The starting design is a 119-residue nanobody directed at phage tail assembly chaperone G from Streptococcus, possibly a single domain of that protein. Every structure and change in binding described here is computed, and nothing has been measured.

Target: MSKLKITIKNKYGEEEVRRSKEITARDYRDFLVLRKKTESEEVDAVEVFDLELEFIVGLFEDVTVDELLDYTDYRQIYEIYLKVYEHLVGGGSDDEEGKK

Starting design: QVQLAETGGGLVQPGGARTLSCAASESVLIFSSVGWYRQAPGKPRELVAEIKSDGRLNYGDSLKGRFTISRDNAANTVNLQMNNLAPEDTALYYCNAQLKALGGLFEYWGQGTQVTVSS

Computed backbone of the complex, before any changes:
């Protein structure tokens, strides 16, 4: 599995790029388990949000849930989520050919 | 940004068939559901068919047996096969995708493709 990059904000409002650990088959399996929970209707919205943040953070050595919750705005977290999902389900590339 | 593009619309004789295709800018596998809705003049938009991420299929009640939805992962499309078309099937057909993420629901629509069934 290839690595991915995300952009977060620090406590000063400055953008920082973070790179994932080597993403393993275990990470992919954990993603599938998480996805099944998020789509079941049995788990409430806050629990899903927390589980998704914990999963995302776990792909990095230098990102914490508090950094995302405290300094990165919700729209930016949504974009990070989309990037992570796309990386894991198929598209994985930087999309240089299909960026537009 | 998620984009959806419909193709396959046009003019069809009664009793005819047509296949609509929805192409997505992202893998269709990221969505919790992808499907087709239609809107005839003066009527509310209604579900035609949808496919859930786990493969479950839902069809609108009035469409039993005539319409089939499928997902083509290699082409990255969701397709609607329509058979035995009648004038009441005349409508603008929209591709719809839903993403459950971060405790919320995000919804995307294509521009629509017109299907007209006329004698």
């Amino acid at each position: 599995m290839s690595k991915l990059k995300i952009t977060i904000k620090n406590k000063y409002g400055e953008e920082e790029v973070r790179r994932s650990k080597e993403i393993t088959a275990r990470d992919y399996r954990d993603f599938l388990v998480l996805r099944k929970k998020t789509e079941s209707e049995e788990v409430d919205a806050v629990e899903v949000f927390d589980l998704e943040l914990e999963f995302i953070v776990g792909l990095f050595e230098d990102v914490t849930v508090d950094e995302l919750l405290d300094y990165t705005d919700y729209r930016q977290i949504y974009e990070i989520y989309l990037k992570v999902y796309e990386h894991l389900v198929g598209g994985g590339s930087d999309d240089e050919e299909g960026k537009k | 940004q998620v984009q959806l593009a419909e193709t396959g619309g046009g003019l069809v004789q009664p009793g005819g068939a047509r296949t609509l295709s929805c192409a997505a800018s992202e893998s269709v596998l990221i969505f919790s559901s992808v499907g087709w809705y239609r809107q005839a003049p003066g009527k509310p938009r209604e579900l035609v068919a949808e496919i859930k991420s786990d493969g479950r299929l839902n069809y609108g009640d009035s469409l039993k047996g005539r319409f089939t939805i499928s997902r083509d992962n290699a082409a990255n499309t969701v397709n609607l096969q329509m058979n035995n078309l009648a004038p009441e099937d005349t409508a603008l057909y929209y591709c719809n995708a839903q993403l459950k993420a971060l405790g919320g629901l995000f919804e995307y629509w294509g521009q629509g493709t017109q299907v007209t069934v006329s004698s």

Residues are numbered sequentially along each chain, without an antibody numbering scheme. The binder sits against a largely helical surface. Its CDR3 loop lays L99, A101, L102 and F106 on an aromatic patch formed by target F49, Y74, Y78, Y81 and Y85. CDR1 makes backbone hydrogen bonds to target R35 and E86, while S53 in CDR2 hydrogen-bonds to target E39.

## Mutant 1: S27G and S32P

Problem: In CDR1, S27 bonds through its backbone to target E86, and S32 grazes target E39. What happens with glycine at 27 and proline at 32?

Solution: Predicted binding is weaker, and no reliable pose emerges. Glycine loosens a backbone and proline constrains it, so either could disturb the loop. The starting design remains the current lead.

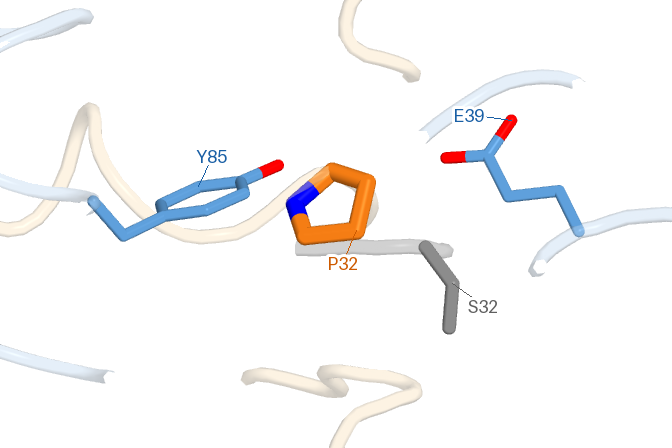
S32P near target E39 and Y85, with the old side chain in gray, the new one in orange and target residues in blue. Each close-up shows one of several predicted models, with close polar atoms joined by dashes; the text counts only contacts that most of the models share.

## Mutant 2: S27N and F31A

Problem: Binder F31 makes only glancing contact with target R35. What if it shrinks to alanine while S27, beside target E86, becomes asparagine?

Solution: Predicted binding is essentially unchanged, and the pair is not kept. N27 packs against target Y85 and E86, and new backbone bonds form to target Y85, R35 and Y74. The bonds from binder 27 to E86 and from L29 to R35 disappear, so gains and losses may cancel.

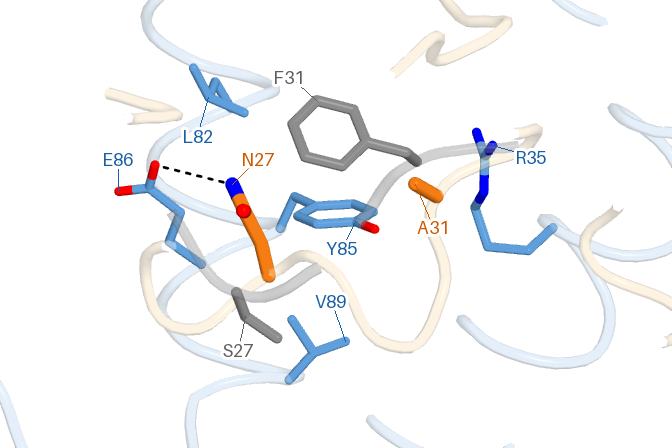
S27N and F31A with target R35, L82, Y85, E86 and V89.

## Mutant 3: L99F and L102I

Problem: In CDR3, L99 rests on target Y78 and Y85, while L102 nestles among target F49, Y74, I77, Y78 and Y81. How do phenylalanine and isoleucine fare in their places?

Solution: This mutant is predicted to bind more tightly and becomes the current lead. F99 additionally reaches target L82, whereas I102 loses I77 but keeps the backbone bond to target E52. The broader ring plausibly helps, though this pair alone cannot assign credit.

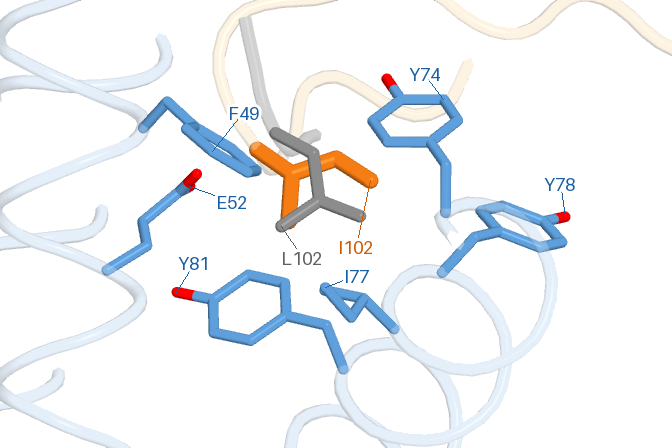
L102I among target F49, E52, Y74, I77, Y78 and Y81.

## Mutant 4: S27L

Problem: In the current lead, binder S27 bonds to target E86 and touches G90. What does leucine do here?

Solution: Predicted binding is much weaker, with no dependable pose. A backbone bond needs no particular side chain, but a bulky nonpolar one may shift the loop that presents it. S27 stays.

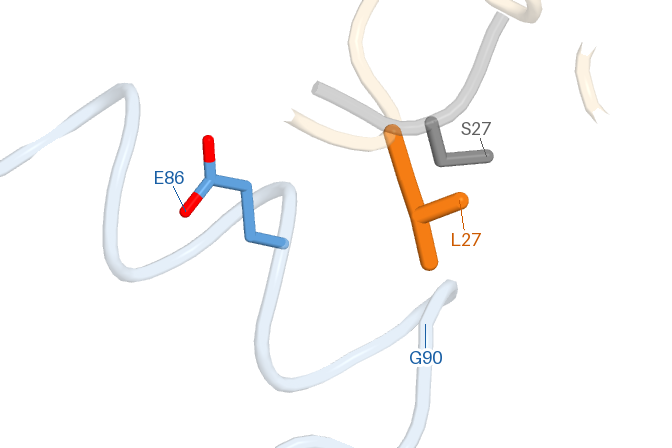
S27L beside target E86 and G90.

## Mutant 5: F99M

Problem: Binder F99 lies against target Y78, L82 and Y85. How does flexible methionine compare?

Solution: The mutant is predicted to bind more weakly, so F99 remains. M99 holds Y78 and L82 but loses Y85, suggesting that a flat ring spans this surface better than a narrow chain.

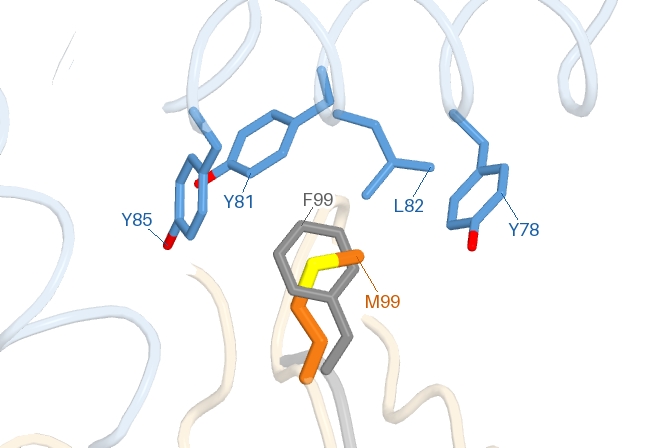
F99M with target Y78, Y81, L82 and Y85.

## Mutant 6: G104S

Problem: G104 in CDR3 has no lasting contact with the target. What follows from giving it a serine side chain?

Solution: Predicted binding is stronger, making this the current lead. S104 hydrogen-bonds to target Y74. Serine may also steady the loop, since it allows fewer backbone shapes than glycine.

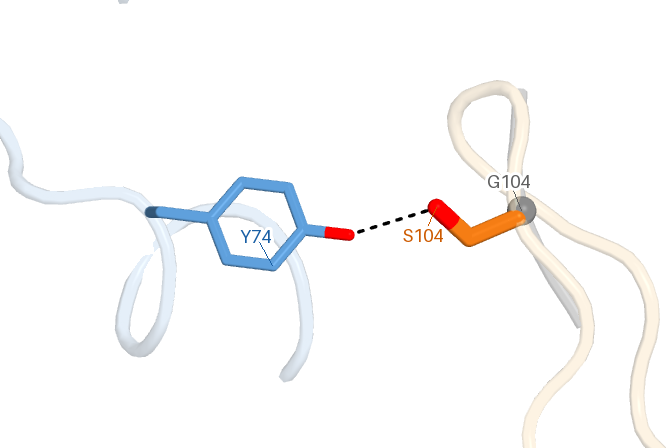
G104S next to target Y74.

## Mutant 7: F99W

Problem: What happens when binder F99, still on target Y78, L82 and Y85, becomes the larger tryptophan?

Solution: The mutant is predicted to bind more tightly and takes over as the current lead. W99 keeps those neighbours and adds target Y81, probably because its fused rings cover more of the patch. CDR1 adjusts too: I30 trades target V89 for E86, and S32 gains a hydrogen bond to target E39.

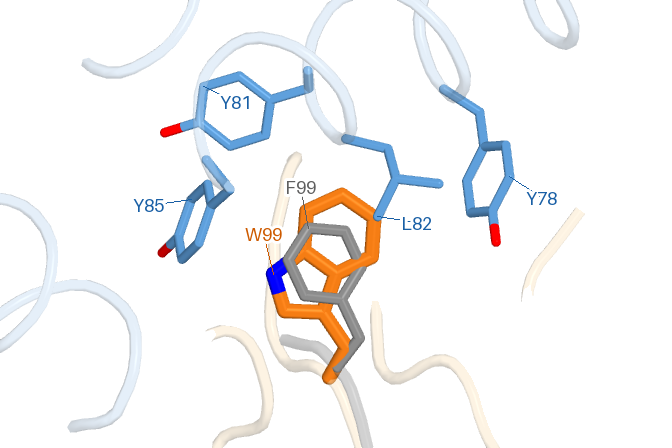
F99W against target Y78, Y81, L82 and Y85.

## Mutant 8: S32G and S53K

Problem: Binder S32 and S53 both hydrogen-bond to target E39. What is the effect of glycine at 32 and lysine at 53?

Solution: Predicted binding is far weaker, no convincing pose is found, and both serines stay. Lysine could in principle pair with glutamate, but the substitutions remove short hydroxyl donors that appear well placed. Their separate effects are unknown.

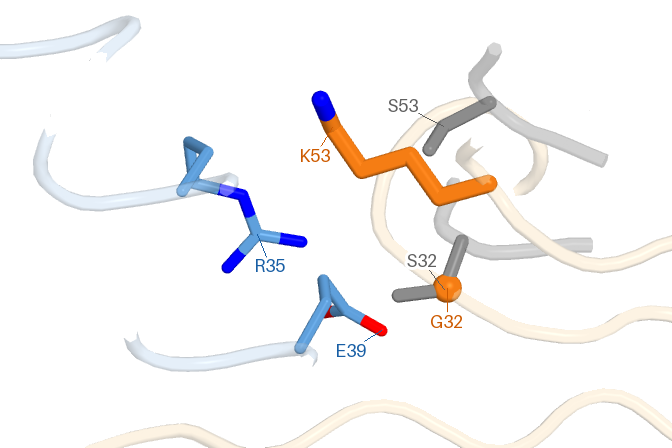
S53K and S32G near target R35 and E39.

## Mutant 9: I102K

Problem: Binder I102 packs among target F49, Y74, Y78 and Y81, with its backbone bonded to E52. How does lysine fare near that acid?

Solution: The mutant is predicted to bind much more weakly and is dropped. Its pose is uncertain, but burying a charge among aromatic rings probably costs more than E52 could repay.

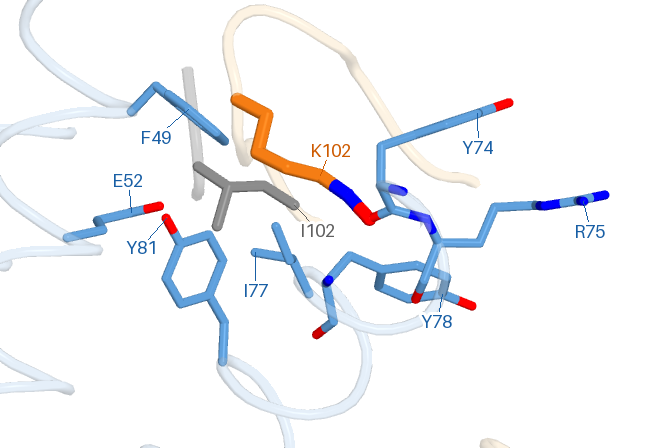
I102K with target F49, E52, Y74, Y78 and Y81.

## Mutant 10: A101L

Problem: A101 in CDR3 touches target Y81. What does a larger hydrophobic residue, leucine, do there?

Solution: Predicted binding is much weaker, and the nanobody cannot be placed with confidence. The space beside Y81 may admit little more than a methyl group, so alanine stays.

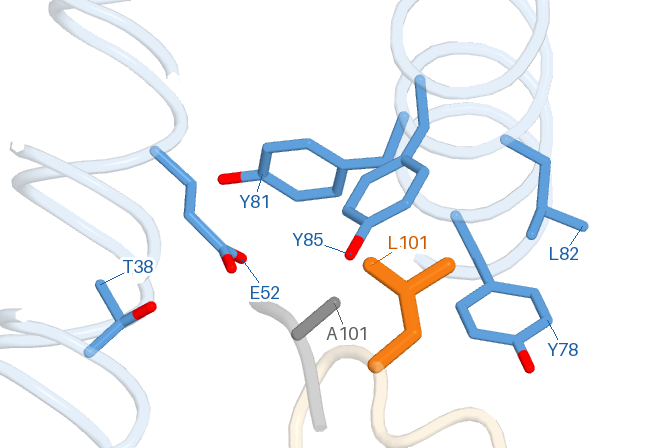
A101L near target T38, Y78, Y81 and Y85.

## Mutant 11: S32D

Problem: Binder S32 both packs against and hydrogen-bonds to target E39. What changes with aspartate?

Solution: This mutant is predicted to bind far more weakly and is set aside. D32 puts a negative charge close to E39, and repulsion likely unsettles the interface. Binder F31 loses its backbone bond to target R35, K100 its packing on E39, and S104 its bond to Y74.

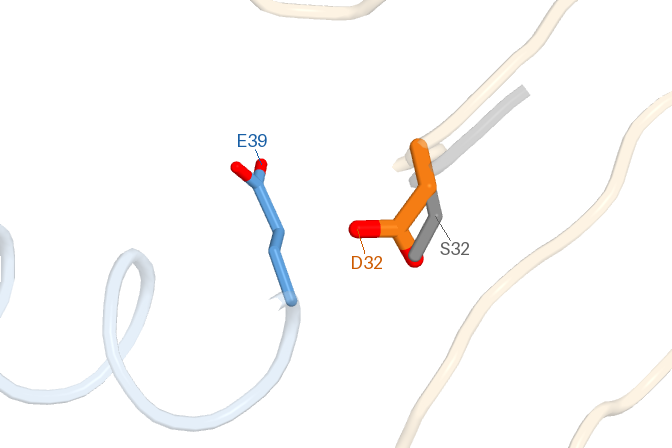
S32D beside target E39.

## Mutant 12: I102L

Problem: Binder I102 sits among target F49, Y74, Y78 and Y81. What does restoring leucine do, with W99 and S104 now present?

Solution: Predicted binding is stronger, and this becomes the current lead. L102 regains target I77, probably because branching farther from the backbone suits the pocket. That hints that L99F drove the gain in mutant 3. The bond from S104 to target Y74 disappears, so it seems dispensable.

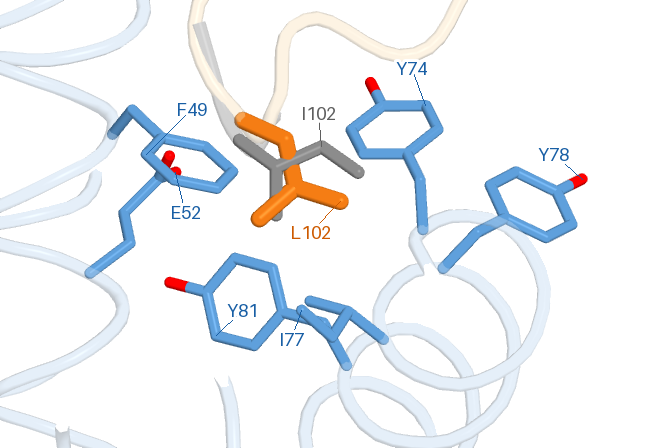
I102L among target F49, E52, Y74, I77, Y78 and Y81.

## Mutant 13: G103V

Problem: G103 in CDR3 brushes target A45, V48, F49 and E52. What happens when valine faces these mostly nonpolar neighbours?

Solution: Predicted binding is far weaker, without a trustworthy pose, and glycine stays. Valine may crowd the target helix or resist a turn that glycine makes easily.

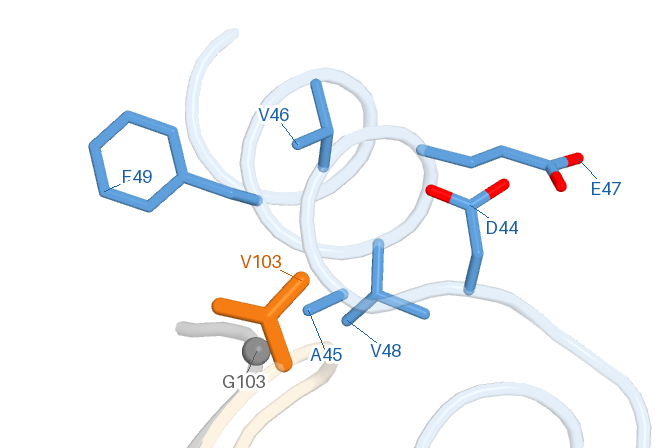
G103V laid onto the earlier design's pose, near target A45, V48 and F49.

## Mutant 14: G103L

Problem: Leucine branches farther out than valine. How does it fare in place of binder G103, at the same light contact with target A45, V48, F49 and E52?

Solution: It too is predicted to bind much more weakly, with no settled pose, and is discarded. Together these mutants suggest a need for glycine's size or flexibility, wherever the side chain branches.

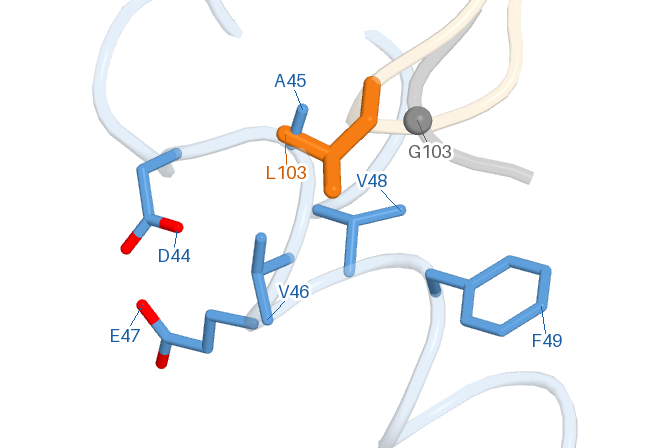
G103L laid onto the earlier design's pose, near target A45, V48 and F49.

## Mutant 15: F31Y

Problem: Binder F31 now bonds through its backbone to target R35. What does adding a hydroxyl to its ring do?

Solution: Predicted binding is much weaker, no clear pose forms, and F31 is retained. The contacts do not explain this. Alanine was tolerated alongside S27N, so the hydroxyl may simply lack room or a partner.

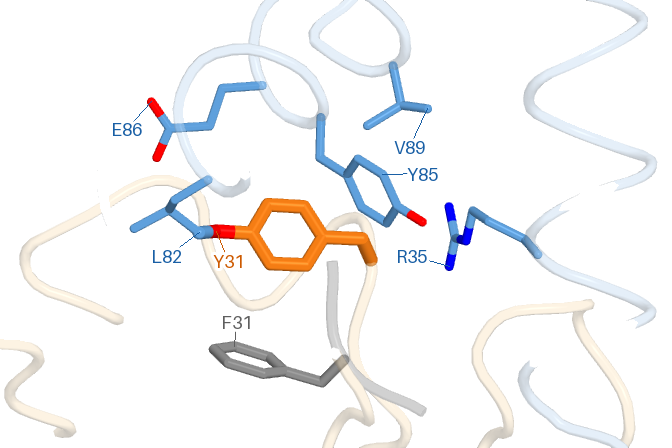
F31Y with target R35, L82, Y85, E86 and V89.

## Mutant 16: A101R

Problem: Binder A101 rests on target Y81, and arginine can stack on aromatic rings. What does it do here?

Solution: The mutant is predicted to bind far more weakly, gives no credible pose and is not kept. Since nonpolar leucine fares similarly, bulk is the likely shared cause.

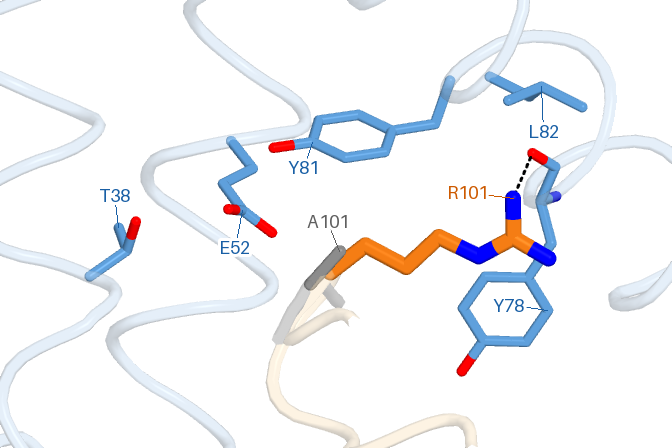
A101R near target T38, E52, Y78, Y81 and L82.

## What this target wants

The best design overall is mutant 12, which differs from the start by L99W and G104S. Its predicted binding is much stronger than the starting design's, and its interface is modelled with confidence.

Final design: QVQLAETGGGLVQPGGARTLSCAASESVLIFSSVGWYRQAPGKPRELVAEIKSDGRLNYGDSLKGRFTISRDNAANTVNLQMNNLAPEDTALYYCNAQWKALGSLFEYWGQGTQVTVSS

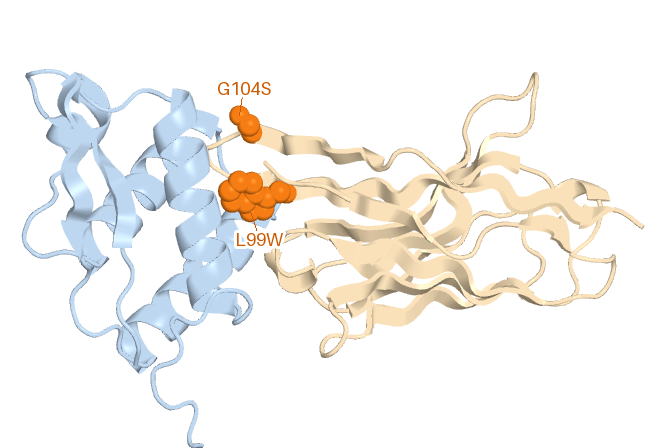
The whole final complex, with the target in pale blue, the binder in pale orange and side chains that differ from the start as orange spheres.

The predictions favor a CDR3 shaped to the target's aromatic patch. Binder position 99 does best with tryptophan spanning target Y78, Y81, L82 and Y85, and position 102 with leucine reaching I77 while its backbone bonds to E52. Binder F106 and Y108 also engage target Y78. Around these anchors, the predictions favor small residues: alanine at 101, glycine at 103 and serine at 104.

On the polar side, they favor serines at binder 32 and 53 for target E39, and a CDR1 whose backbone can bond to target R35 and E86, as it does with S27 and F31. They argue against negative charge beside E39, lysine in the 102 pocket, bulk at 101 or 103, leucine at 27 and tyrosine at 31.